Substitutions in a minibinder against a Sphingomonas PEP-CTERM protein

The target is a PEPxxWA-CTERM sorting domain-containing protein from an unclassified Sphingomonas.

Target sequence: MKRIALLAAAATALVSATPASATTLFYAITGSNGFSAHFSLDDHTMPDVNFPTEFFIFDVAGVYSDGSSTASLALYDAADGGGMTLNTFNFTLANIAGPALYSGTLAQPTLLAFGPTAFYDYEVPTISYRVSAVAAAVPEPTTWAMLLAGFGMIGIAVRRRGSTPLTA

Starting binder sequence: GLEEEVQAIYDFIENVEEVTYFMFMNALKILYDLLVANGVSEEEMRKYLEELYKRYLKKMEEQAKKGGKVPIRPGMRKLRQ

A model of the two together, with the target as the first chain:
Amino acid sequence: MKRIALLAAAATALVSATPASATTLFYAITGSNGFSAHFSLDDHTMPDVNFPTEFFIFDVAGVYSDGSSTASLALYDAADGGGMTLNTFNFTLANIAGPALYSGTLAQPTLLAFGPTAFYDYEVPTISYRVSAVAAAVPEPTTWAMLLAGFGMIGIAVRRRGSTPLTA
Amino acid sequence: GLEEEVQAIYDFIENVEEVTYFMFMNALKILYDLLVANGVSEEEMRKYLEELYKRYLKKMEEQAKKGGKVPIRPGMRKLRQ
Repeated sequence: MKRIALLAAAATALVSATPASATTLFYAITGSNGFSAHFSLDDHTMPDVNFPTEFFIFDVAGVYSDGSSTASLALYDAADGGGMTLNTFNFTLANIAGPALYSGTLAQPTLLAFGPTAFYDYEVPTISYRVSAVAAAVPEPTTWAMLLAGFGMIGIAVRRRGSTPLTA
Repeated sequence: GLEEEVQAIYDFIENVEEVTYFMFMNALKILYDLLVANGVSEEEMRKYLEELYKRYLKKMEEQAKKGGKVPIRPGMRKLRQ
């Protein structure tokens, strides 16, 4: 356990090179209907496409309660209900309404960090959501099973068969 | 080829009896994936995706004139509208 923690910390230090513009936001969403989602985005993620009222980010990897491993997001202007939808092909998993989750423009948004905040369902008034987007202050590690080169068995900070767990 | 597949997506939106926002989102994703698979530049992808949006809006206006549903974000803009 301590060796693993040391490995991760040192590897993180080795890769922390460009932090100025790269802030990762870790999203956590829970719904009163049992929905949940966890995923991360760079706060300056460029939309895949934007329109006058919303923008889309396709194929966001994450852990989604329906068993999906990716979902496509649409984030909405406050005037159009704010919040976001999380979508798979043929299904909207959650339709979250409230304040807009970005600042700036729909073409060049900056995604906002915030602590756990109550939202509600855009269509179904009895469904509520708790949403947070927590900033990570450290550079994104190449893996969370990072390995330290030369520091007592640390190899590449990647999960491979160096005995690191493959990523999940 | 690519132009024929793109045209099929545009035709789908224009020719469905009633378009929904969900249909638009699916068409948008299919078109996006098609353009990526064909190595289309970001600037050209934007043009194709914006054209899909225009056809969706035109279809939506036609539906509203006939008393049909107006397909907006899943659910209506119920907050602050």

All structures here are computed, and every effect on binding is a prediction drawn from them rather than a measurement.

The first variant, L28->H, is predicted to bind much more weakly than the starting design. L28, on the binder's second helix, nestles among the target's V49, F51, F56 and F58. With histidine there, the complex cannot be modeled with confidence, so the new contacts are unknown. A polar ring is presumably a poor match for such greasy surroundings.

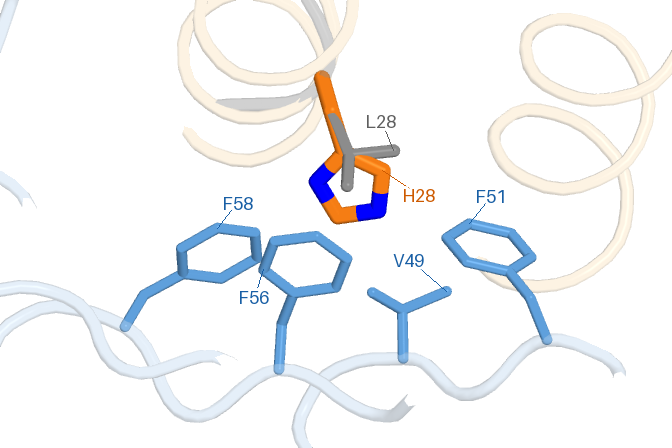
L28->H overlaid on the earlier pose beside target V49, F51, F56 and F58, with the old side chain gray, the new one orange and target residues blue. Dashes in these pictures mark polar contacts in a single prediction; the text counts only contacts that most of the models share.

K29->A is also expected to be a far weaker binder. One step along the helix, the lysine lays its hydrocarbon stem against the target's F58 and forms a salt bridge with D59 in the same loop. The alanine variant has no reliable placement on the target, plausibly because a methyl group supplies neither the reach nor the charge.

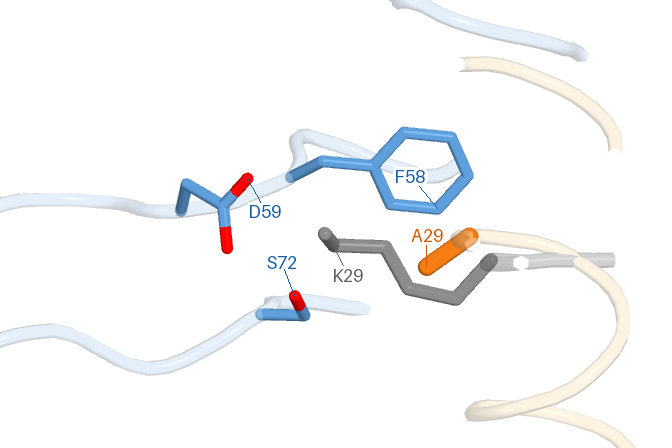
K29->A with target F58, D59 and S72.

With K29->R, the prediction is again for much weaker binding. Arginine keeps both the contact with target F58 and the salt bridge to D59, but the binder shifts, and its I30 leaves the target's F89 while F22 moves against it. These contacts do not explain so large a loss, though evidently a positive charge alone is not enough.

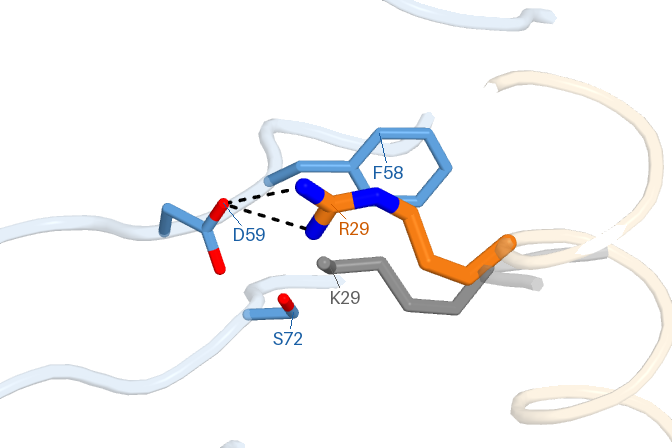
K29->R with target F58, D59 and S72.

K78->M is expected to bind about as well as the starting design. Neither side chain holds a lasting contact with the target from this position on the fourth helix, so removing the charge has little to disturb.

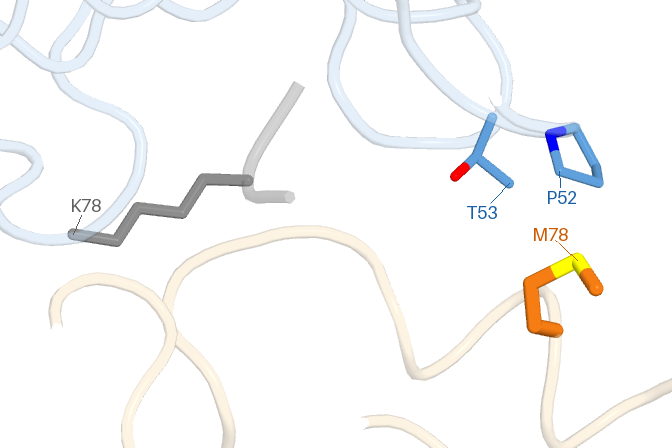
K78->M with target P52 and T53.

K29->Y is predicted to bind far more weakly. Tyrosine still touches target F58 and hydrogen bonds to D59, and in a shifted pose it also contacts and hydrogen bonds to R3, near the target's N terminus. The salt bridge is gone, however, and the added contacts apparently cannot compensate for replacing a slender, charged side chain with a rigid ring.

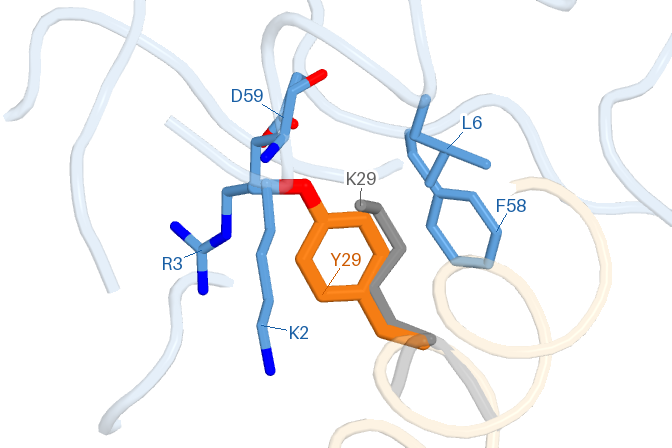
K29->Y with target K2, R3, L6, F58 and D59.

For L49->Y, predicted binding is essentially unchanged. The leucine, on the binder's third helix, rests against the target's V49. Tyrosine keeps that contact and extends to F51, while the binder's F22 picks up target F89. There seems to be room for a ring, but no clear reward for it, and the leucine stays.

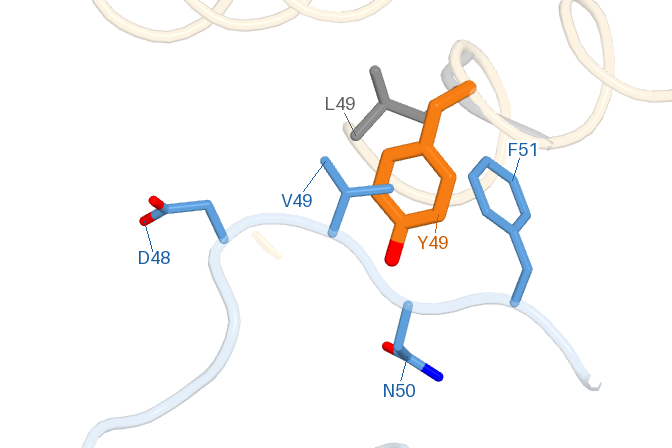
L49->Y with target D48, V49, N50 and F51.

L28->M is expected to be a much weaker binder. Methionine still meets the target's F51, F56 and F58, but loses V49. The pose changes too, with the binder's F24 trading target F51 for F56 and its Y53 leaving P52. Taken with the histidine result, this suggests that the site needs leucine's branched shape as well as its hydrophobicity.

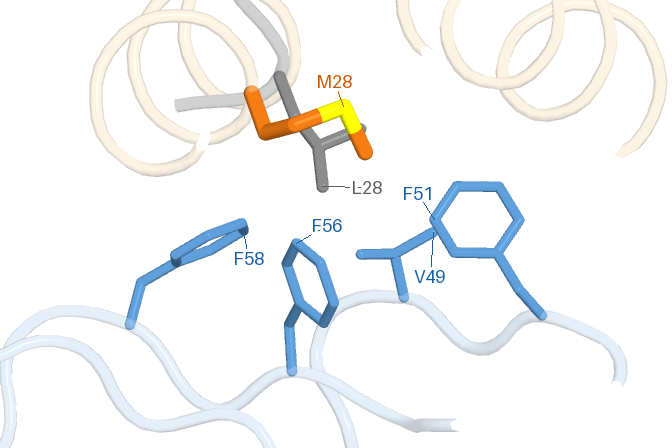
L28->M with target V49, F51, F56 and F58.

Y32->W makes no appreciable difference to predicted binding. Farther along the second helix, tyrosine lies against the target's D48 and F58, and tryptophan does likewise despite a shift in pose. Either aromatic ring appears to cover this surface adequately, and the tyrosine is retained.

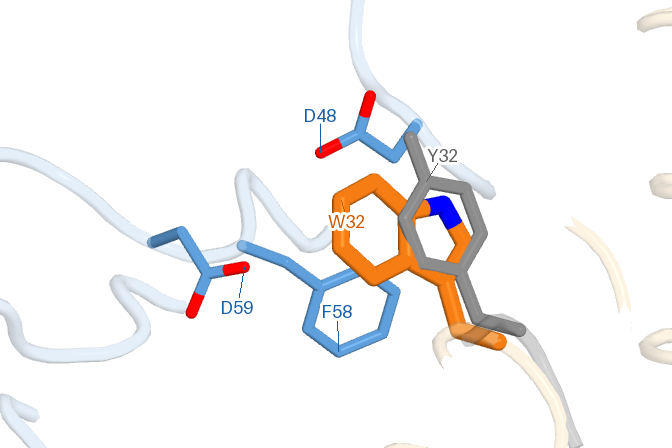
Y32->W with target D48, F58 and D59.

The Y53->V variant is predicted to bind much more weakly. The binder's Y53, on the third helix, leans on target F51 and P52. Valine keeps only F51, and as the binder resettles its F24 loses F51, although new hydrogen bonds to the target backbone appear elsewhere. A short, branched side chain probably stands in poorly for a flat ring here, and valine is also less comfortable in a helix.

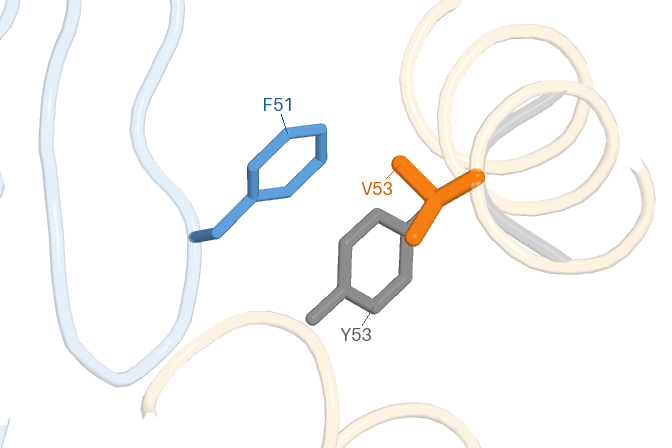
Y53->V with target F51.

K29->Q is expected to be a far weaker binder. Glutamine preserves the contact with target F58 and hydrogen bonds to D59 and S72, but being neutral it cannot form the salt bridge. Since alanine, arginine and tyrosine also fare badly, the likely requirement is lysine's particular combination of charge and shape.

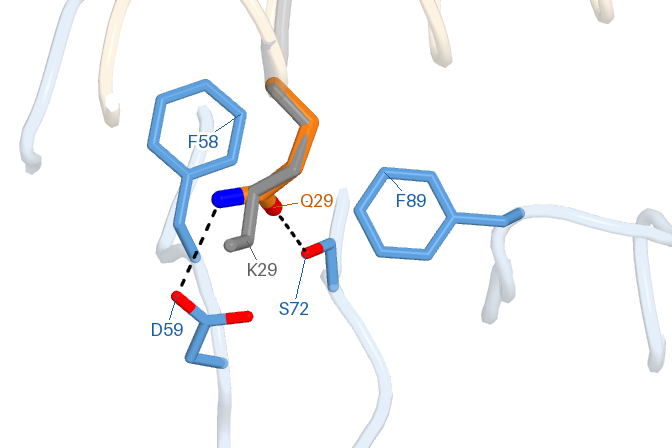
K29->Q with target F58, D59, S72 and F89.

Y53->A is predicted to bind more weakly, though the drop is smaller than with valine. Alanine likewise touches target F51 and gives up P52 in a shifted pose, but this time the binder's F24 keeps its hold on F51. That, together with alanine's preference for helices, may soften the loss of the ring.

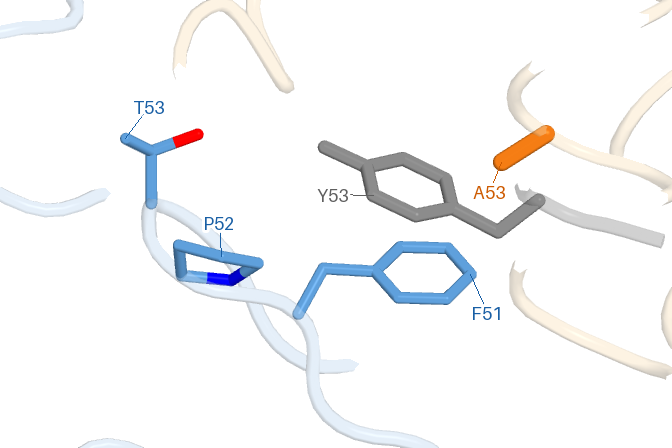
Y53->A with target F51, P52 and T53.

Weaker binding is also predicted for Y53->K. The lysine lies along target F51, hydrogen bonds to T53 and forms a salt bridge with E54, while the P52 contact disappears and the pose moves. These polar links, probably exposed to competing water, seem to be worth less than an aromatic ring against F51.

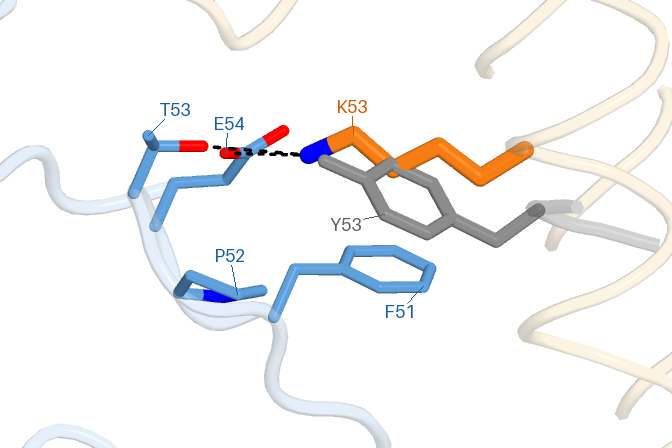
Y53->K with target F51, P52, T53 and E54.

F22->S is expected to be a much weaker binder. Early in the second helix, the phenylalanine sits against the target's N90 and F91. Serine still touches F91 and hydrogen bonds to the backbone of T88, F89 and F91, but the binder shifts, its F24 losing target F51 and its I30 losing F89. The large ring may both bury nonpolar surface and hold the helix in position.

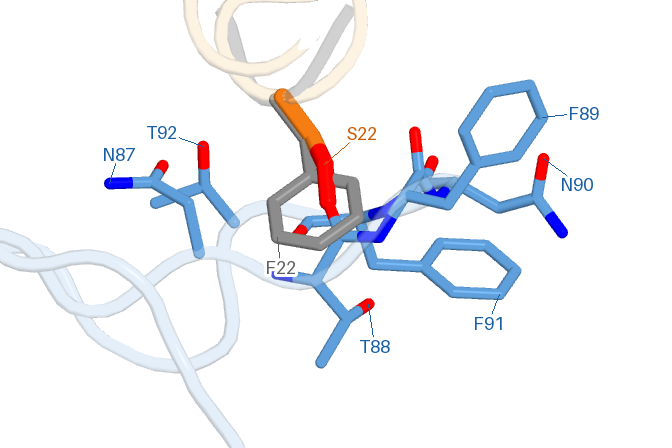
F22->S with target N87, T88, F89, N90, F91 and T92.

With E50->P, the binder is predicted to bind more weakly. Glutamate and proline alike only graze the target's F51, so direct contacts offer little explanation. Proline lacks the backbone amide hydrogen that a helix needs, and distortion of the third helix could account for the altered pose.

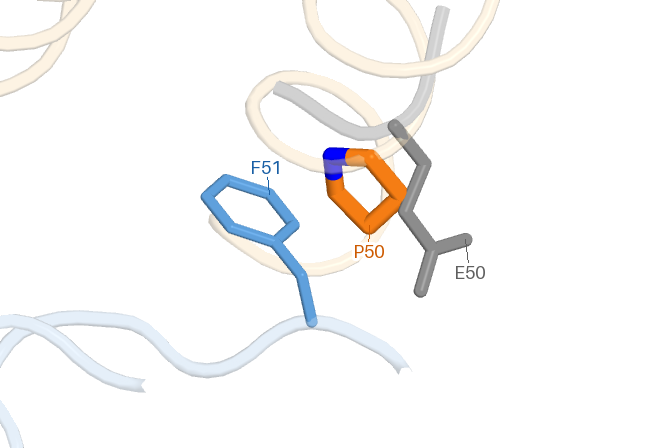
E50->P with target F51.

Y53->H is predicted to bind more tightly and becomes the best design so far. Histidine stays against target F51 but loses P52, as valine, alanine and lysine did, so losing P52 cannot by itself explain their results. Unlike them, it keeps a flat aromatic ring, which may be what F51 favors. Why it outdoes tyrosine is not apparent from the contacts.

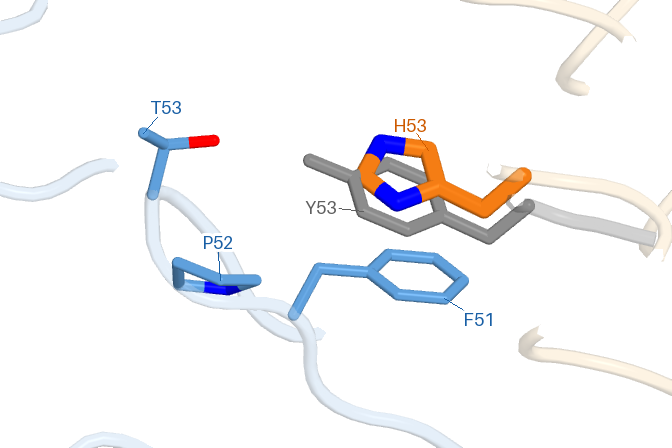
Y53->H with target F51, P52 and T53.

Adding M25->W to that design gives what is expected to be a stronger binder still, and this substitution is carried forward too. From the second helix, methionine reaches the target's F56 and N87. Tryptophan keeps both and spreads across S72, L73, A74 and T85, so the broad indole probably covers a stretch of sheet that methionine left open. The binder's F22 also gains target N87 and its Y32 gains V49, while R73 gives up a hydrogen bond to the backbone of target D80.

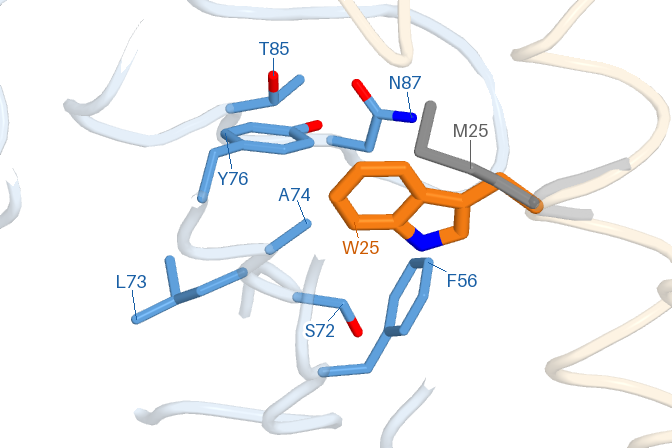
M25->W with target F56, S72, L73, A74, Y76, T85 and N87.

E50->Q is predicted to bind about as tightly as the best design so far and is not kept. Glutamine, like glutamate, merely brushes target F51, and the binder's Y32 slips off V49. The charge seems unimportant, which fits the idea that proline's effect came through the backbone.

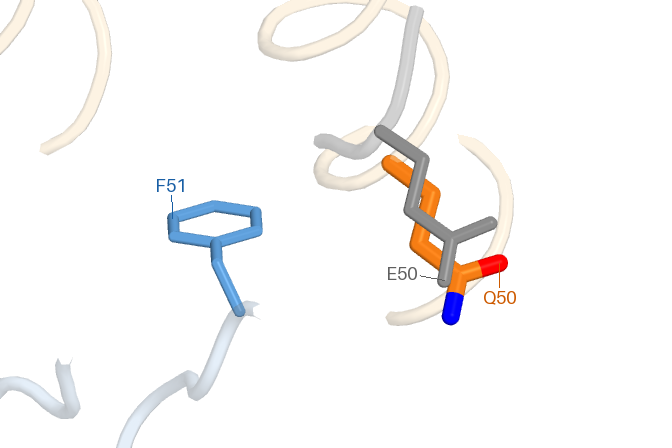
E50->Q with target F51.

M76->I leaves predicted binding much as it is in the best design so far. On the fourth helix, methionine has no persistent partner on the target, whereas isoleucine touches Y122. This peripheral contact apparently adds too little to matter, and the methionine remains.

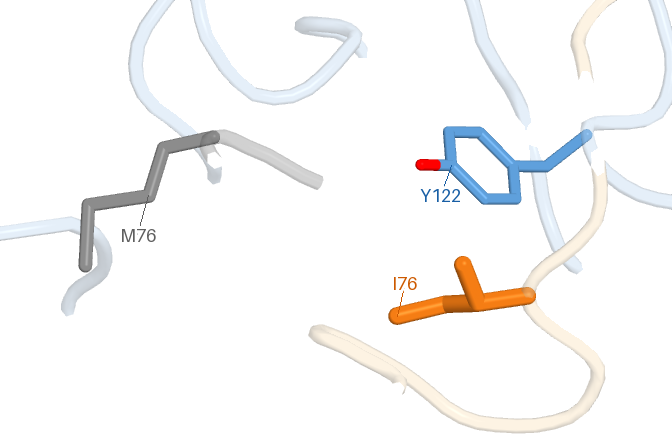
M76->I with target Y122.

The best design overall carries M25->W/Y53->H and is predicted to bind much more tightly than the starting design.

Final binder sequence: GLEEEVQAIYDFIENVEEVTYFMFWNALKILYDLLVANGVSEEEMRKYLEELHKRYLKKMEEQAKKGGKVPIRPGMRKLRQ

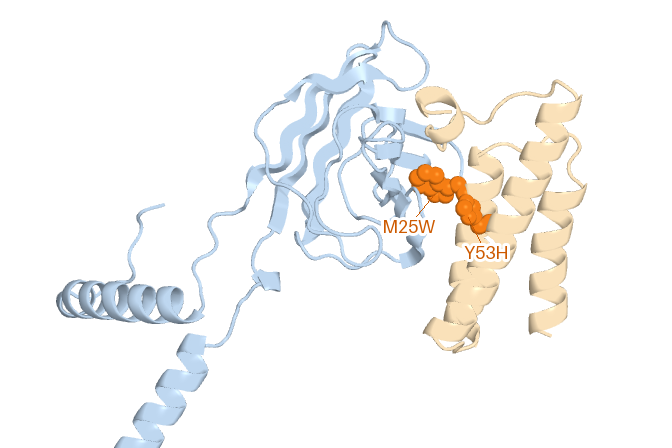
The final complex, with the target pale blue, the binder pale orange and the side chains that differ from the start as orange spheres.

The predictions favor a binder that lays a helix of well-fitted nonpolar side chains across the target's sheet and neighboring aromatic residues. On the binder, that means leucine at 28 among target V49, F51, F56 and F58, tryptophan at 25 over the surface from F56 to N87, and phenylalanine at 22 against N90 and F91. Position 29 needs lysine, resting on target F58 and pairing with D59. From the third helix, position 53 does best with an aromatic ring against target F51, preferably histidine.

The modeled interface also includes the binder's Y21 hydrogen bonding to target E54 and Y76, F24 against F51, and R73 lying against Y76 and Y122 while hydrogen bonding to N95 and nearby backbone, though none of these was substituted. Binder positions 32 and 49 accept a larger side chain without predicted gain, and glutamine at 50, isoleucine at 76 and methionine at 78 are similarly neutral.

The predictions argue against replacing the binder's L28 or K29, even conservatively, against putting proline at 50, and against trading the rings at 22 and 53 for small or flexible side chains, even ones that bring new hydrogen bonds or a salt bridge.